# Interface substitutions in a minibinder against flavodoxin

The target is flavodoxin from Acetobacterium.

Target sequence: MMKTAVIYATKTKHSKKLAEAIGLFLNTTAQDIAKNPALDDVDLLFIVGGIYGGASMPELLSYIKTFEAPMPKYAALVTSCASGSQRQTVVCNILEEKGVKVLDEFVCKGRILFVSATHPNAKDLKAAIDFAQKIVAGV

Starting binder sequence: DDDDDDMRADKLFVLTVTLEQIIATDSYRTALQLARLLAGVVALHTAASDTPDNRELERLLRAVRRHVRDGDDRGARAASRAMIELAERMGQ

None of these binders has been made or assayed, and all structures and binding effects are computed predictions.

## Helix 1 along the target surface

Trial 1 changes binder aspartate 6 to glutamate and leucine 15 to isoleucine, and the variant scores far above the starting design. Asp6 has no steady contact with the target, whereas Glu6, one methylene longer, forms a salt bridge with target Lys17. Position 15 makes no lasting contact with either side chain, and binder Val14 loses its packing against target Ala21. The salt bridge is a plausible source of the gain, but neither substitution is tried alone. Both are carried forward in the running best.

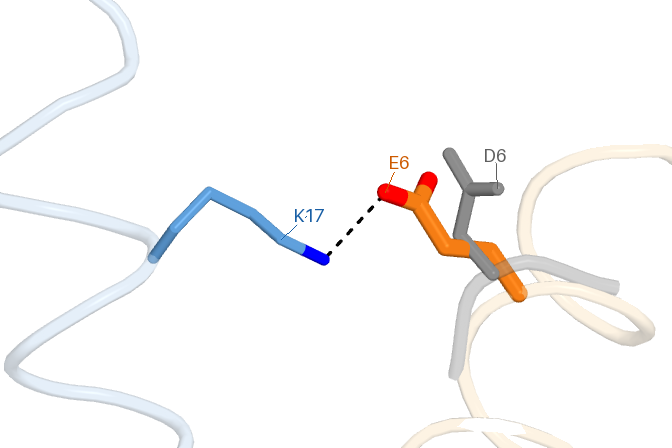
Aspartate 6 to glutamate beside target Lys17, with the old side chain in gray, the new one in orange and the target residue in blue. Each close-up shows one of several predicted models, with close polar atoms joined by dashes; the text goes by what most predictions agree on, which may be fewer bonds.

In trial 2, binder glutamine 21 to alanine scores about level with the running best. Gln21 lies against target Phe25 and Gln133 and hydrogen bonds to target Asp130, while alanine only grazes Gln133. Binder Leu34 picks up packing against Gln133, which may offset part of the loss. Gln21 is retained.

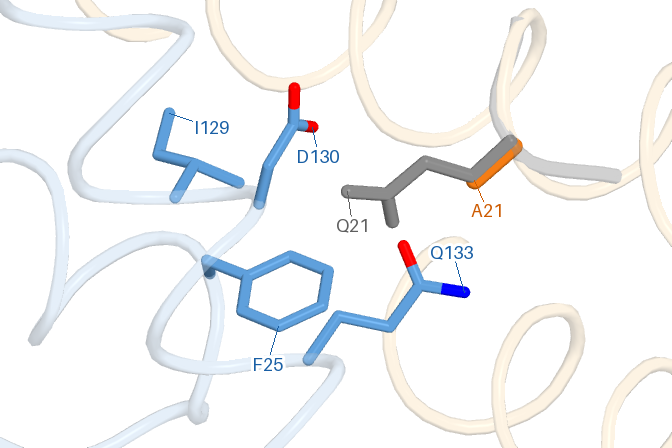
Glutamine 21 to alanine, with target Phe25, Ile129, Asp130 and Gln133.

Trial 3 pairs binder aspartate 10 to asparagine with lysine 11 to isoleucine, and predicted binding is essentially unchanged. Asp10 sits near the like charge of target Glu20. Asparagine removes that pairing but offers only a marginal contact with target Leu24, against which Ile11 packs as Lys11 does. Neutralizing position 10 seems to achieve little in this combination, and neither substitution is kept.

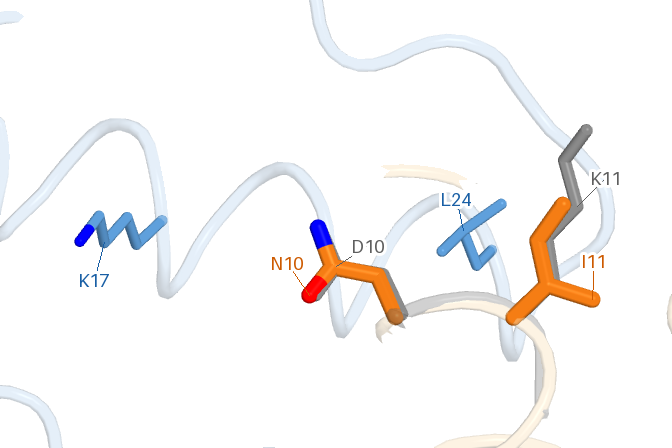
Aspartate 10 to asparagine and lysine 11 to isoleucine, with target Lys17 and Leu24.

Binder phenylalanine 13 to leucine and glutamine 33 to alanine, combined in trial 4, give a poorer predicted binder. The Phe13 ring spans target Ala122, Leu125 and Lys126, and the smaller leucine no longer reaches Lys126. On helix 2, Ala33 gives up the packing of Gln33 against target Met1, and binder Leu37 also parts from Met1. A new salt bridge between binder Glu20 and target Lys126 does not make up the difference. Reduced packing is a likely cause, though it cannot be assigned to one site, and the running best stands.

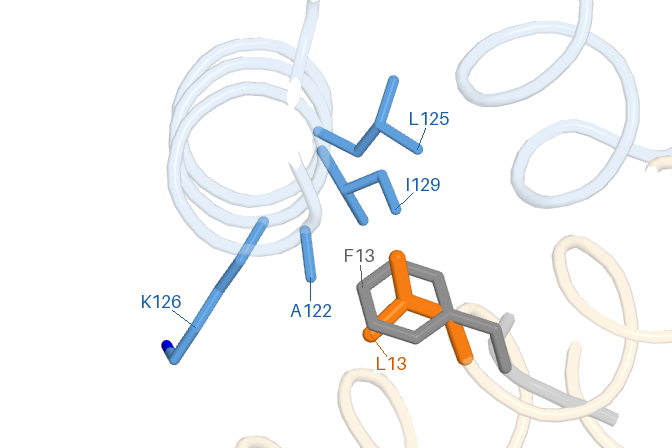
Phenylalanine 13 to leucine, with target Ala122, Leu125, Lys126 and Ile129.

## Around target Leu24 and Phe25

Trial 5 introduces binder leucine 34 to arginine and arginine 36 to lysine, and scores far below the running best. Beforehand, Leu34 rests on target Phe25, and Arg36 only brushes target Met1 and Asn27. The variant cannot be placed reliably on the target, so its contacts are unknown. A long, charged side chain may fit badly beside Phe25, but that is an inference, and the lysine may also contribute. The pair is dropped.

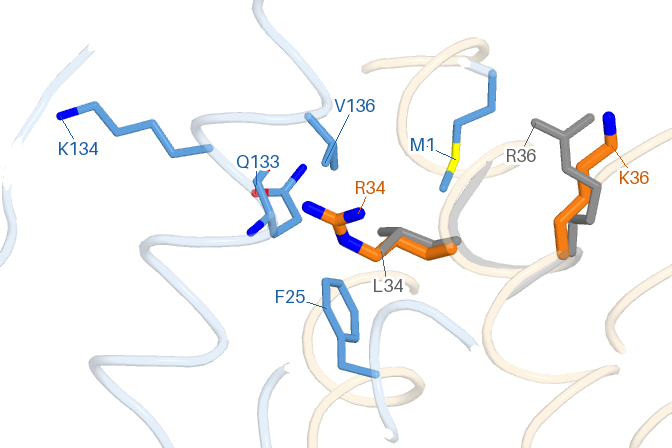
Leucine 34 to arginine and arginine 36 to lysine, overlaid on the earlier design's pose, with target Met1, Phe25, Gln133, Lys134 and Val136.

In trial 6, binder aspartate 10 to methionine yields a better predicted binder. The carboxylate near target Glu20 gives way to a flexible, nonpolar side chain that packs against target Ala21, Leu24 and Leu125. Binder Phe13 also gains contact with target Ile129. Asparagine removes the same charge in trial 3 without evident benefit, albeit alongside another substitution, so the added hydrophobic packing is the likelier explanation. Met10 joins Glu6 and Ile15 in the running best.

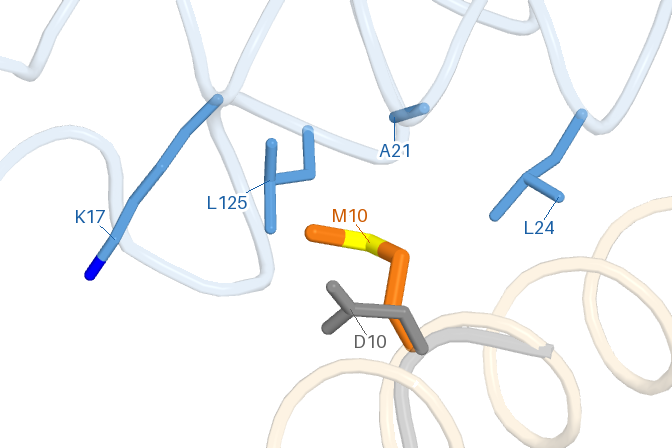
Aspartate 10 to methionine, with target Lys17, Ala21, Leu24 and Leu125.

## Helix 2 near target Met1 and Asn27

Trial 7 combines binder glutamine 33 to asparagine with leucine 37 to phenylalanine, and the result scores below the running best. Leu37 contacts target Met1, Phe25 and Leu26, and its backbone hydrogen bonds to target Asn27. Phe37 keeps most of this arrangement but exchanges Met1 for target Val136. The shorter Asn33 also loses Met1, and binder Gln21 comes away from target Phe25. The ring may disturb neighboring packing, although this trial cannot separate the two substitutions. Neither is kept.

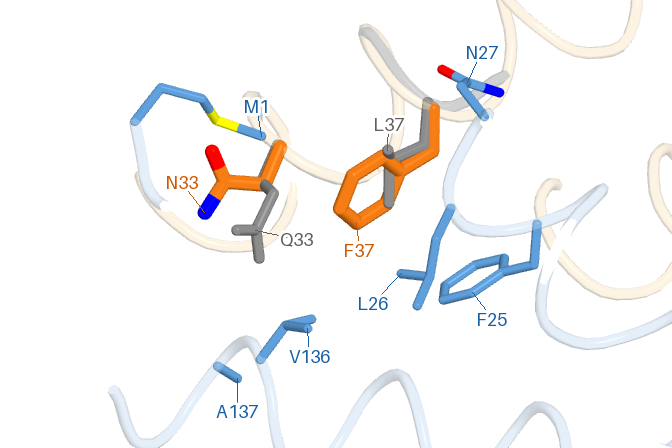
Leucine 37 to phenylalanine and glutamine 33 to asparagine, with target Met1, Phe25, Leu26, Asn27 and Val136.

With binder leucine 37 to glutamine, trial 8 shows no clear change in predicted binding. Gln37 trades the nonpolar packing of leucine for a hydrogen bond to the backbone of target Phe25, and the bond to target Asn27 persists. Binder Val41 gains packing against target Leu24, while binder Phe13 loses target Ile129. The gains and losses appear to balance, and Leu37 stays.

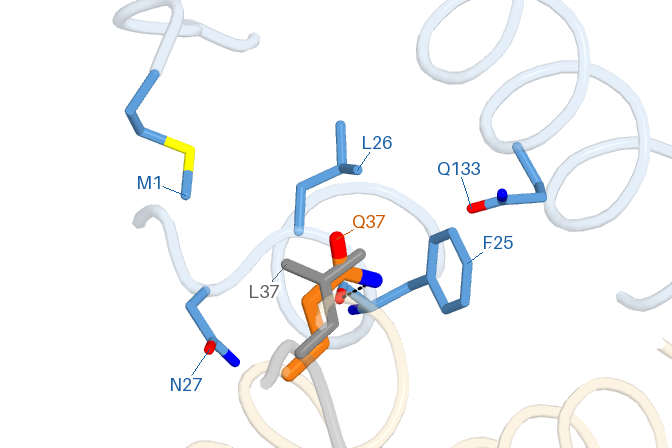
Leucine 37 to glutamine, with target Met1, Phe25, Leu26, Asn27 and Gln133.

The variant in trial 9, binder leucine 37 to tyrosine, is a poorer predicted binder than the running best. Like phenylalanine, tyrosine keeps target Phe25, Leu26 and Asn27 and reaches Val136 in place of Met1. Binder Gln21 again loses target Phe25, and binder Gln33 loses Met1. The recurrence of this pattern with a single substitution suggests that a bulky ring here unsettles the surrounding fit.

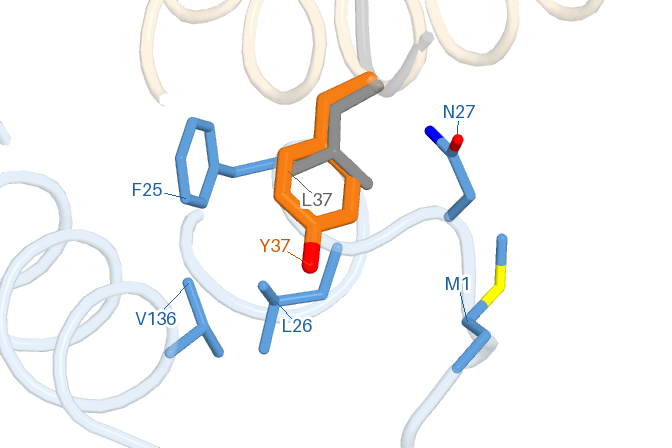
Leucine 37 to tyrosine, with target Met1, Phe25, Leu26, Asn27 and Val136.

Binder leucine 37 to histidine, in trial 10, scores below the running best. His37 hydrogen bonds to the backbone of target Phe25, packs against Phe25 and Leu26, and preserves the bond to Asn27. Both it and binder Gln33 lose target Met1, while binder Leu34 gains target Gln133. Glutamine at 37 is also polar and also lacks the Met1 contact, yet is tolerated, so the rigid ring is the more plausible liability. The running best keeps leucine.

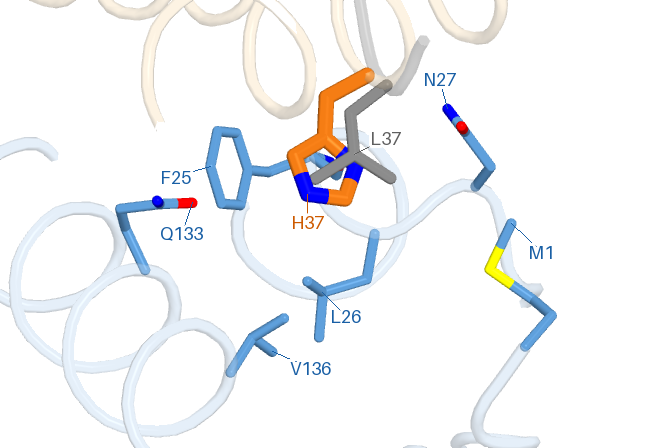
Leucine 37 to histidine, with target Met1, Phe25, Leu26, Asn27, Gln133 and Val136.

Trial 11 changes binder glutamine 33 to aspartate and roughly matches the running best. The shorter side chain only skims target Met1, and binder Val41 gains packing against target Leu24. Close contact between position 33 and Met1 therefore seems dispensable. The substitution is not adopted.

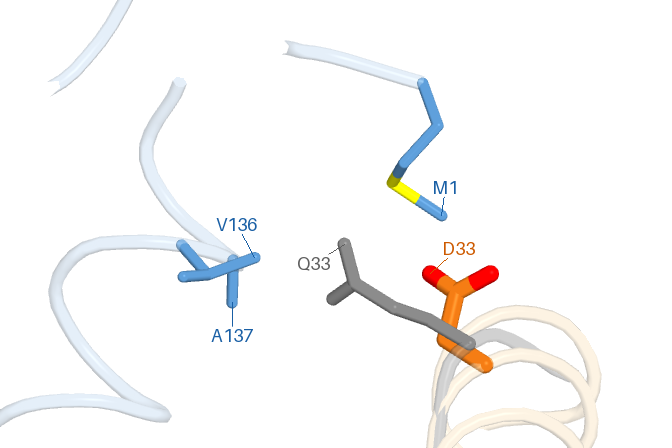
Glutamine 33 to aspartate, with target Met1, Val136 and Ala137.

## The flanks at target Leu24 and Lys126

In trial 12, binder lysine 11 to glutamine leaves predicted binding about where it is. Both side chains lie against target Leu24, as isoleucine does in trial 3. The contact probably depends on the hydrocarbon portion of the side chain and has little need of a positive charge. Lys11 remains.

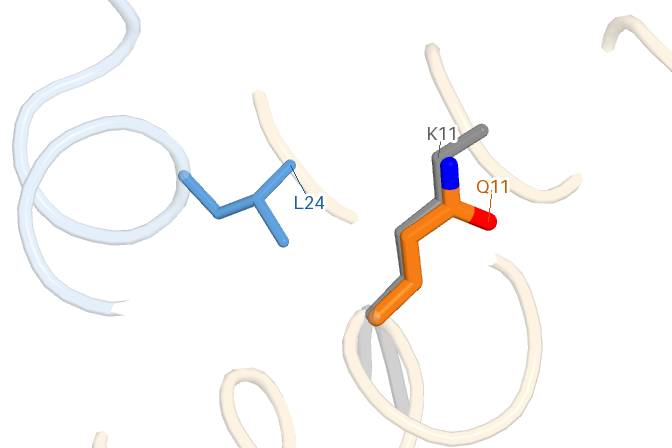
Lysine 11 to glutamine, with target Leu24.

Trial 13, binder glutamate 20 to aspartate, scores on a par with the running best. The glutamate is only just within reach of target Lys126, and the shorter aspartate has no steady partner. There is apparently little interaction to lose, and the running best is unchanged.

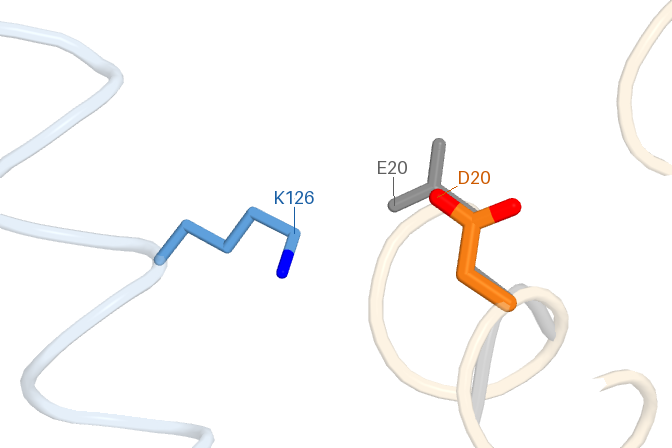
Binder glutamate 20 to aspartate, with target Lys126.

Binder lysine 11 to isoleucine and valine 41 to arginine together make a far poorer predicted binder in trial 14. Ile11 preserves the contact with target Leu24. Val41 lightly touches target Leu24 and Asn27, whereas Arg41 packs against both and hydrogen bonds to Asn27 and to the Leu24 backbone. However, the backbone of binder Leu37 loses its hydrogen bond to Asn27, and binder Thr18 loses target Phe25. Since Ile11 is tolerated in trial 3, suspicion falls on the arginine, although it is not tried alone. Its new contacts may displace more useful ones, and the pair is discarded.

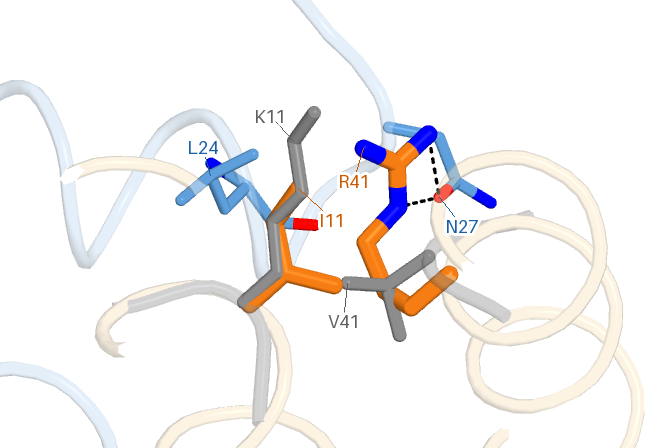
Valine 41 to arginine and lysine 11 to isoleucine, with target Leu24 and Asn27.

## Along the target's C-terminal helix

Trial 15 joins binder glutamate 20 to tryptophan with glutamine 21 to asparagine, and scores about the same as the running best. Despite its size, Trp20 finds no stable contact to replace the glancing one with target Lys126. Asn21 lacks the packing of glutamine against target Phe25 and Gln133 but hydrogen bonds to both Asp130 and Gln133. Binder Leu34 gains target Gln133, and binder Gln33 loses target Met1. The exchange appears even, and neither substitution is carried forward.

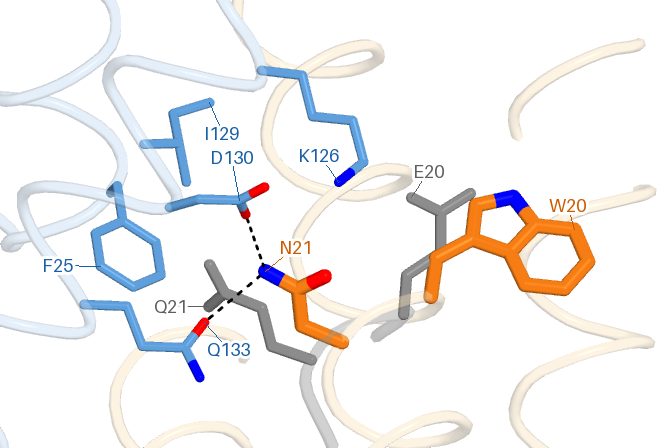
Glutamine 21 to asparagine and glutamate 20 to tryptophan, with target Phe25, Lys126, Ile129, Asp130 and Gln133.

In trial 16, binder phenylalanine 13 to tyrosine with glutamine 21 to glutamate scores far below the running best. Phe13 ordinarily lies among target Ala122, Leu125, Lys126 and Ile129, and Gln21 hydrogen bonds to target Asp130. No dependable model of the new complex emerges, so any explanation rests on chemistry. Tyrosine could push a hydroxyl into a largely nonpolar patch, and glutamate would bring a negative charge next to Asp130. Either or both could be responsible, and neither is kept.

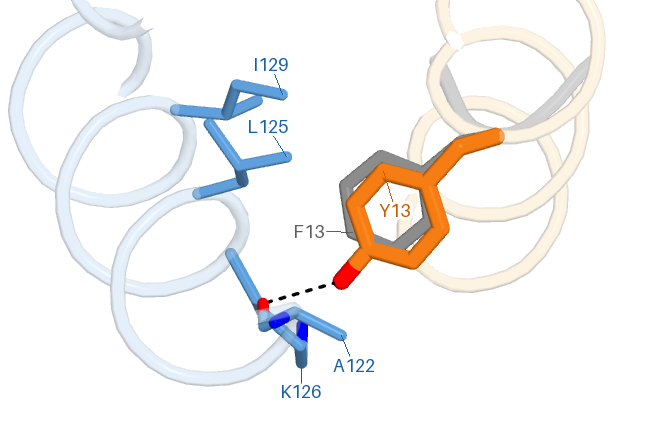
Phenylalanine 13 to tyrosine, with target Ala122, Leu125, Lys126 and Ile129.

Binder leucine 34 to valine makes little difference to predicted binding in trial 17. The shorter side chain leaves target Phe25 and makes only slight contact with target Gln133, while binder Phe13 loses target Ile129. This tolerance suggests that losing the contact between Leu34 and Phe25 would not by itself explain trial 5. Leu34 is retained.

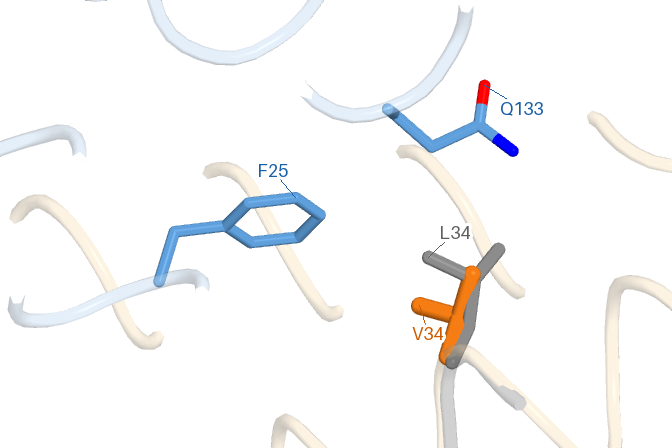
Leucine 34 to valine, with target Phe25 and Gln133.

Trial 18 applies binder glutamine 21 to asparagine alone, and the variant is about level with the running best. As in trial 15, Asn21 gives up packing and hydrogen bonds to target Asp130 and Gln133, and binder Leu34 gains Gln133. Binder Phe13, Thr18 and Gln33 lose target Ile129, Phe25 and Met1, respectively. The contacts do not fully explain why these losses cost so little. Gln21 stays.

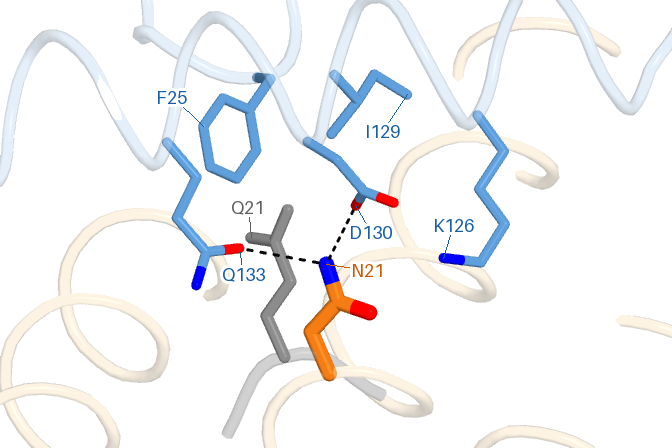
Glutamine 21 to asparagine, with target Phe25, Lys126, Ile129, Asp130 and Gln133.

In trial 19, binder threonine 30 to isoleucine and leucine 34 to isoleucine give a comparable predicted binder. Thr30 scarcely meets target Gln133, whereas Ile30 packs against target Ala137. Position 34 shifts from target Phe25 to Gln133, and binder Gln33 gains target Val136. The added contact near the end of this target helix brings no evident advantage, and the pair is not adopted.

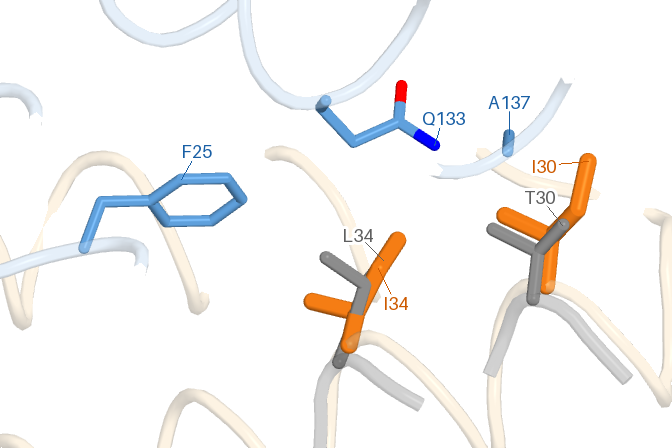
Leucine 34 to isoleucine and threonine 30 to isoleucine, with target Phe25, Gln133 and Ala137.

## The interface as a whole

The best design overall is the variant from trial 6, which carries aspartate 6 to glutamate, aspartate 10 to methionine and leucine 15 to isoleucine. It scores far above the starting design, and its interface is predicted with confidence.

Final binder sequence: DDDDDEMRAMKLFVITVTLEQIIATDSYRTALQLARLLAGVVALHTAASDTPDNRELERLLRAVRRHVRDGDDRGARAASRAMIELAERMGQ

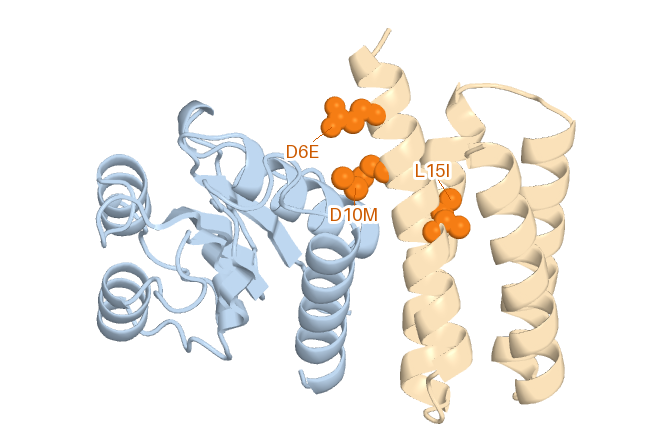
The final complex, with the target in pale blue, the binder in pale orange and the side chains that differ from the start as orange spheres.

The predictions favor a mainly nonpolar face on binder helix 1 that spans two target helices. At position 10 they prefer methionine, which reaches target Ala21, Leu24 and Leu125, to an acid near target Glu20. Phenylalanine suits position 13, against target Ala122, Leu125, Lys126 and Ile129, although its replacements are tried only in pairs. Binder Val14, Val17 and Thr18 complete this face and are never varied. Glu6 and Ile15 are favored together, but the Glu6 salt bridge is not among the final model's steady contacts, so the basis of that gain is uncertain.

On helix 2, the predictions favor leucine at position 37, or glutamine about equally, with the backbone hydrogen bond to target Asn27 intact and a small residue such as valine at 41. Other binder sites are more permissive. Position 21 accepts glutamine, asparagine or alanine, position 34 accepts leucine, valine or isoleucine, and positions 11, 20, 30 and 33 tolerate some variation without gain.

The clearest feature to avoid, according to the predictions, is an aromatic ring at binder position 37. Paired substitutions also argue, less directly, against arginine at 34 or 41, leucine or tyrosine at 13, and glutamate at 21 beside target Asp130. Extra hydrogen bonds alone bring no predicted benefit in these trials, whereas covering the nonpolar patch between target Leu24 and Leu125 does.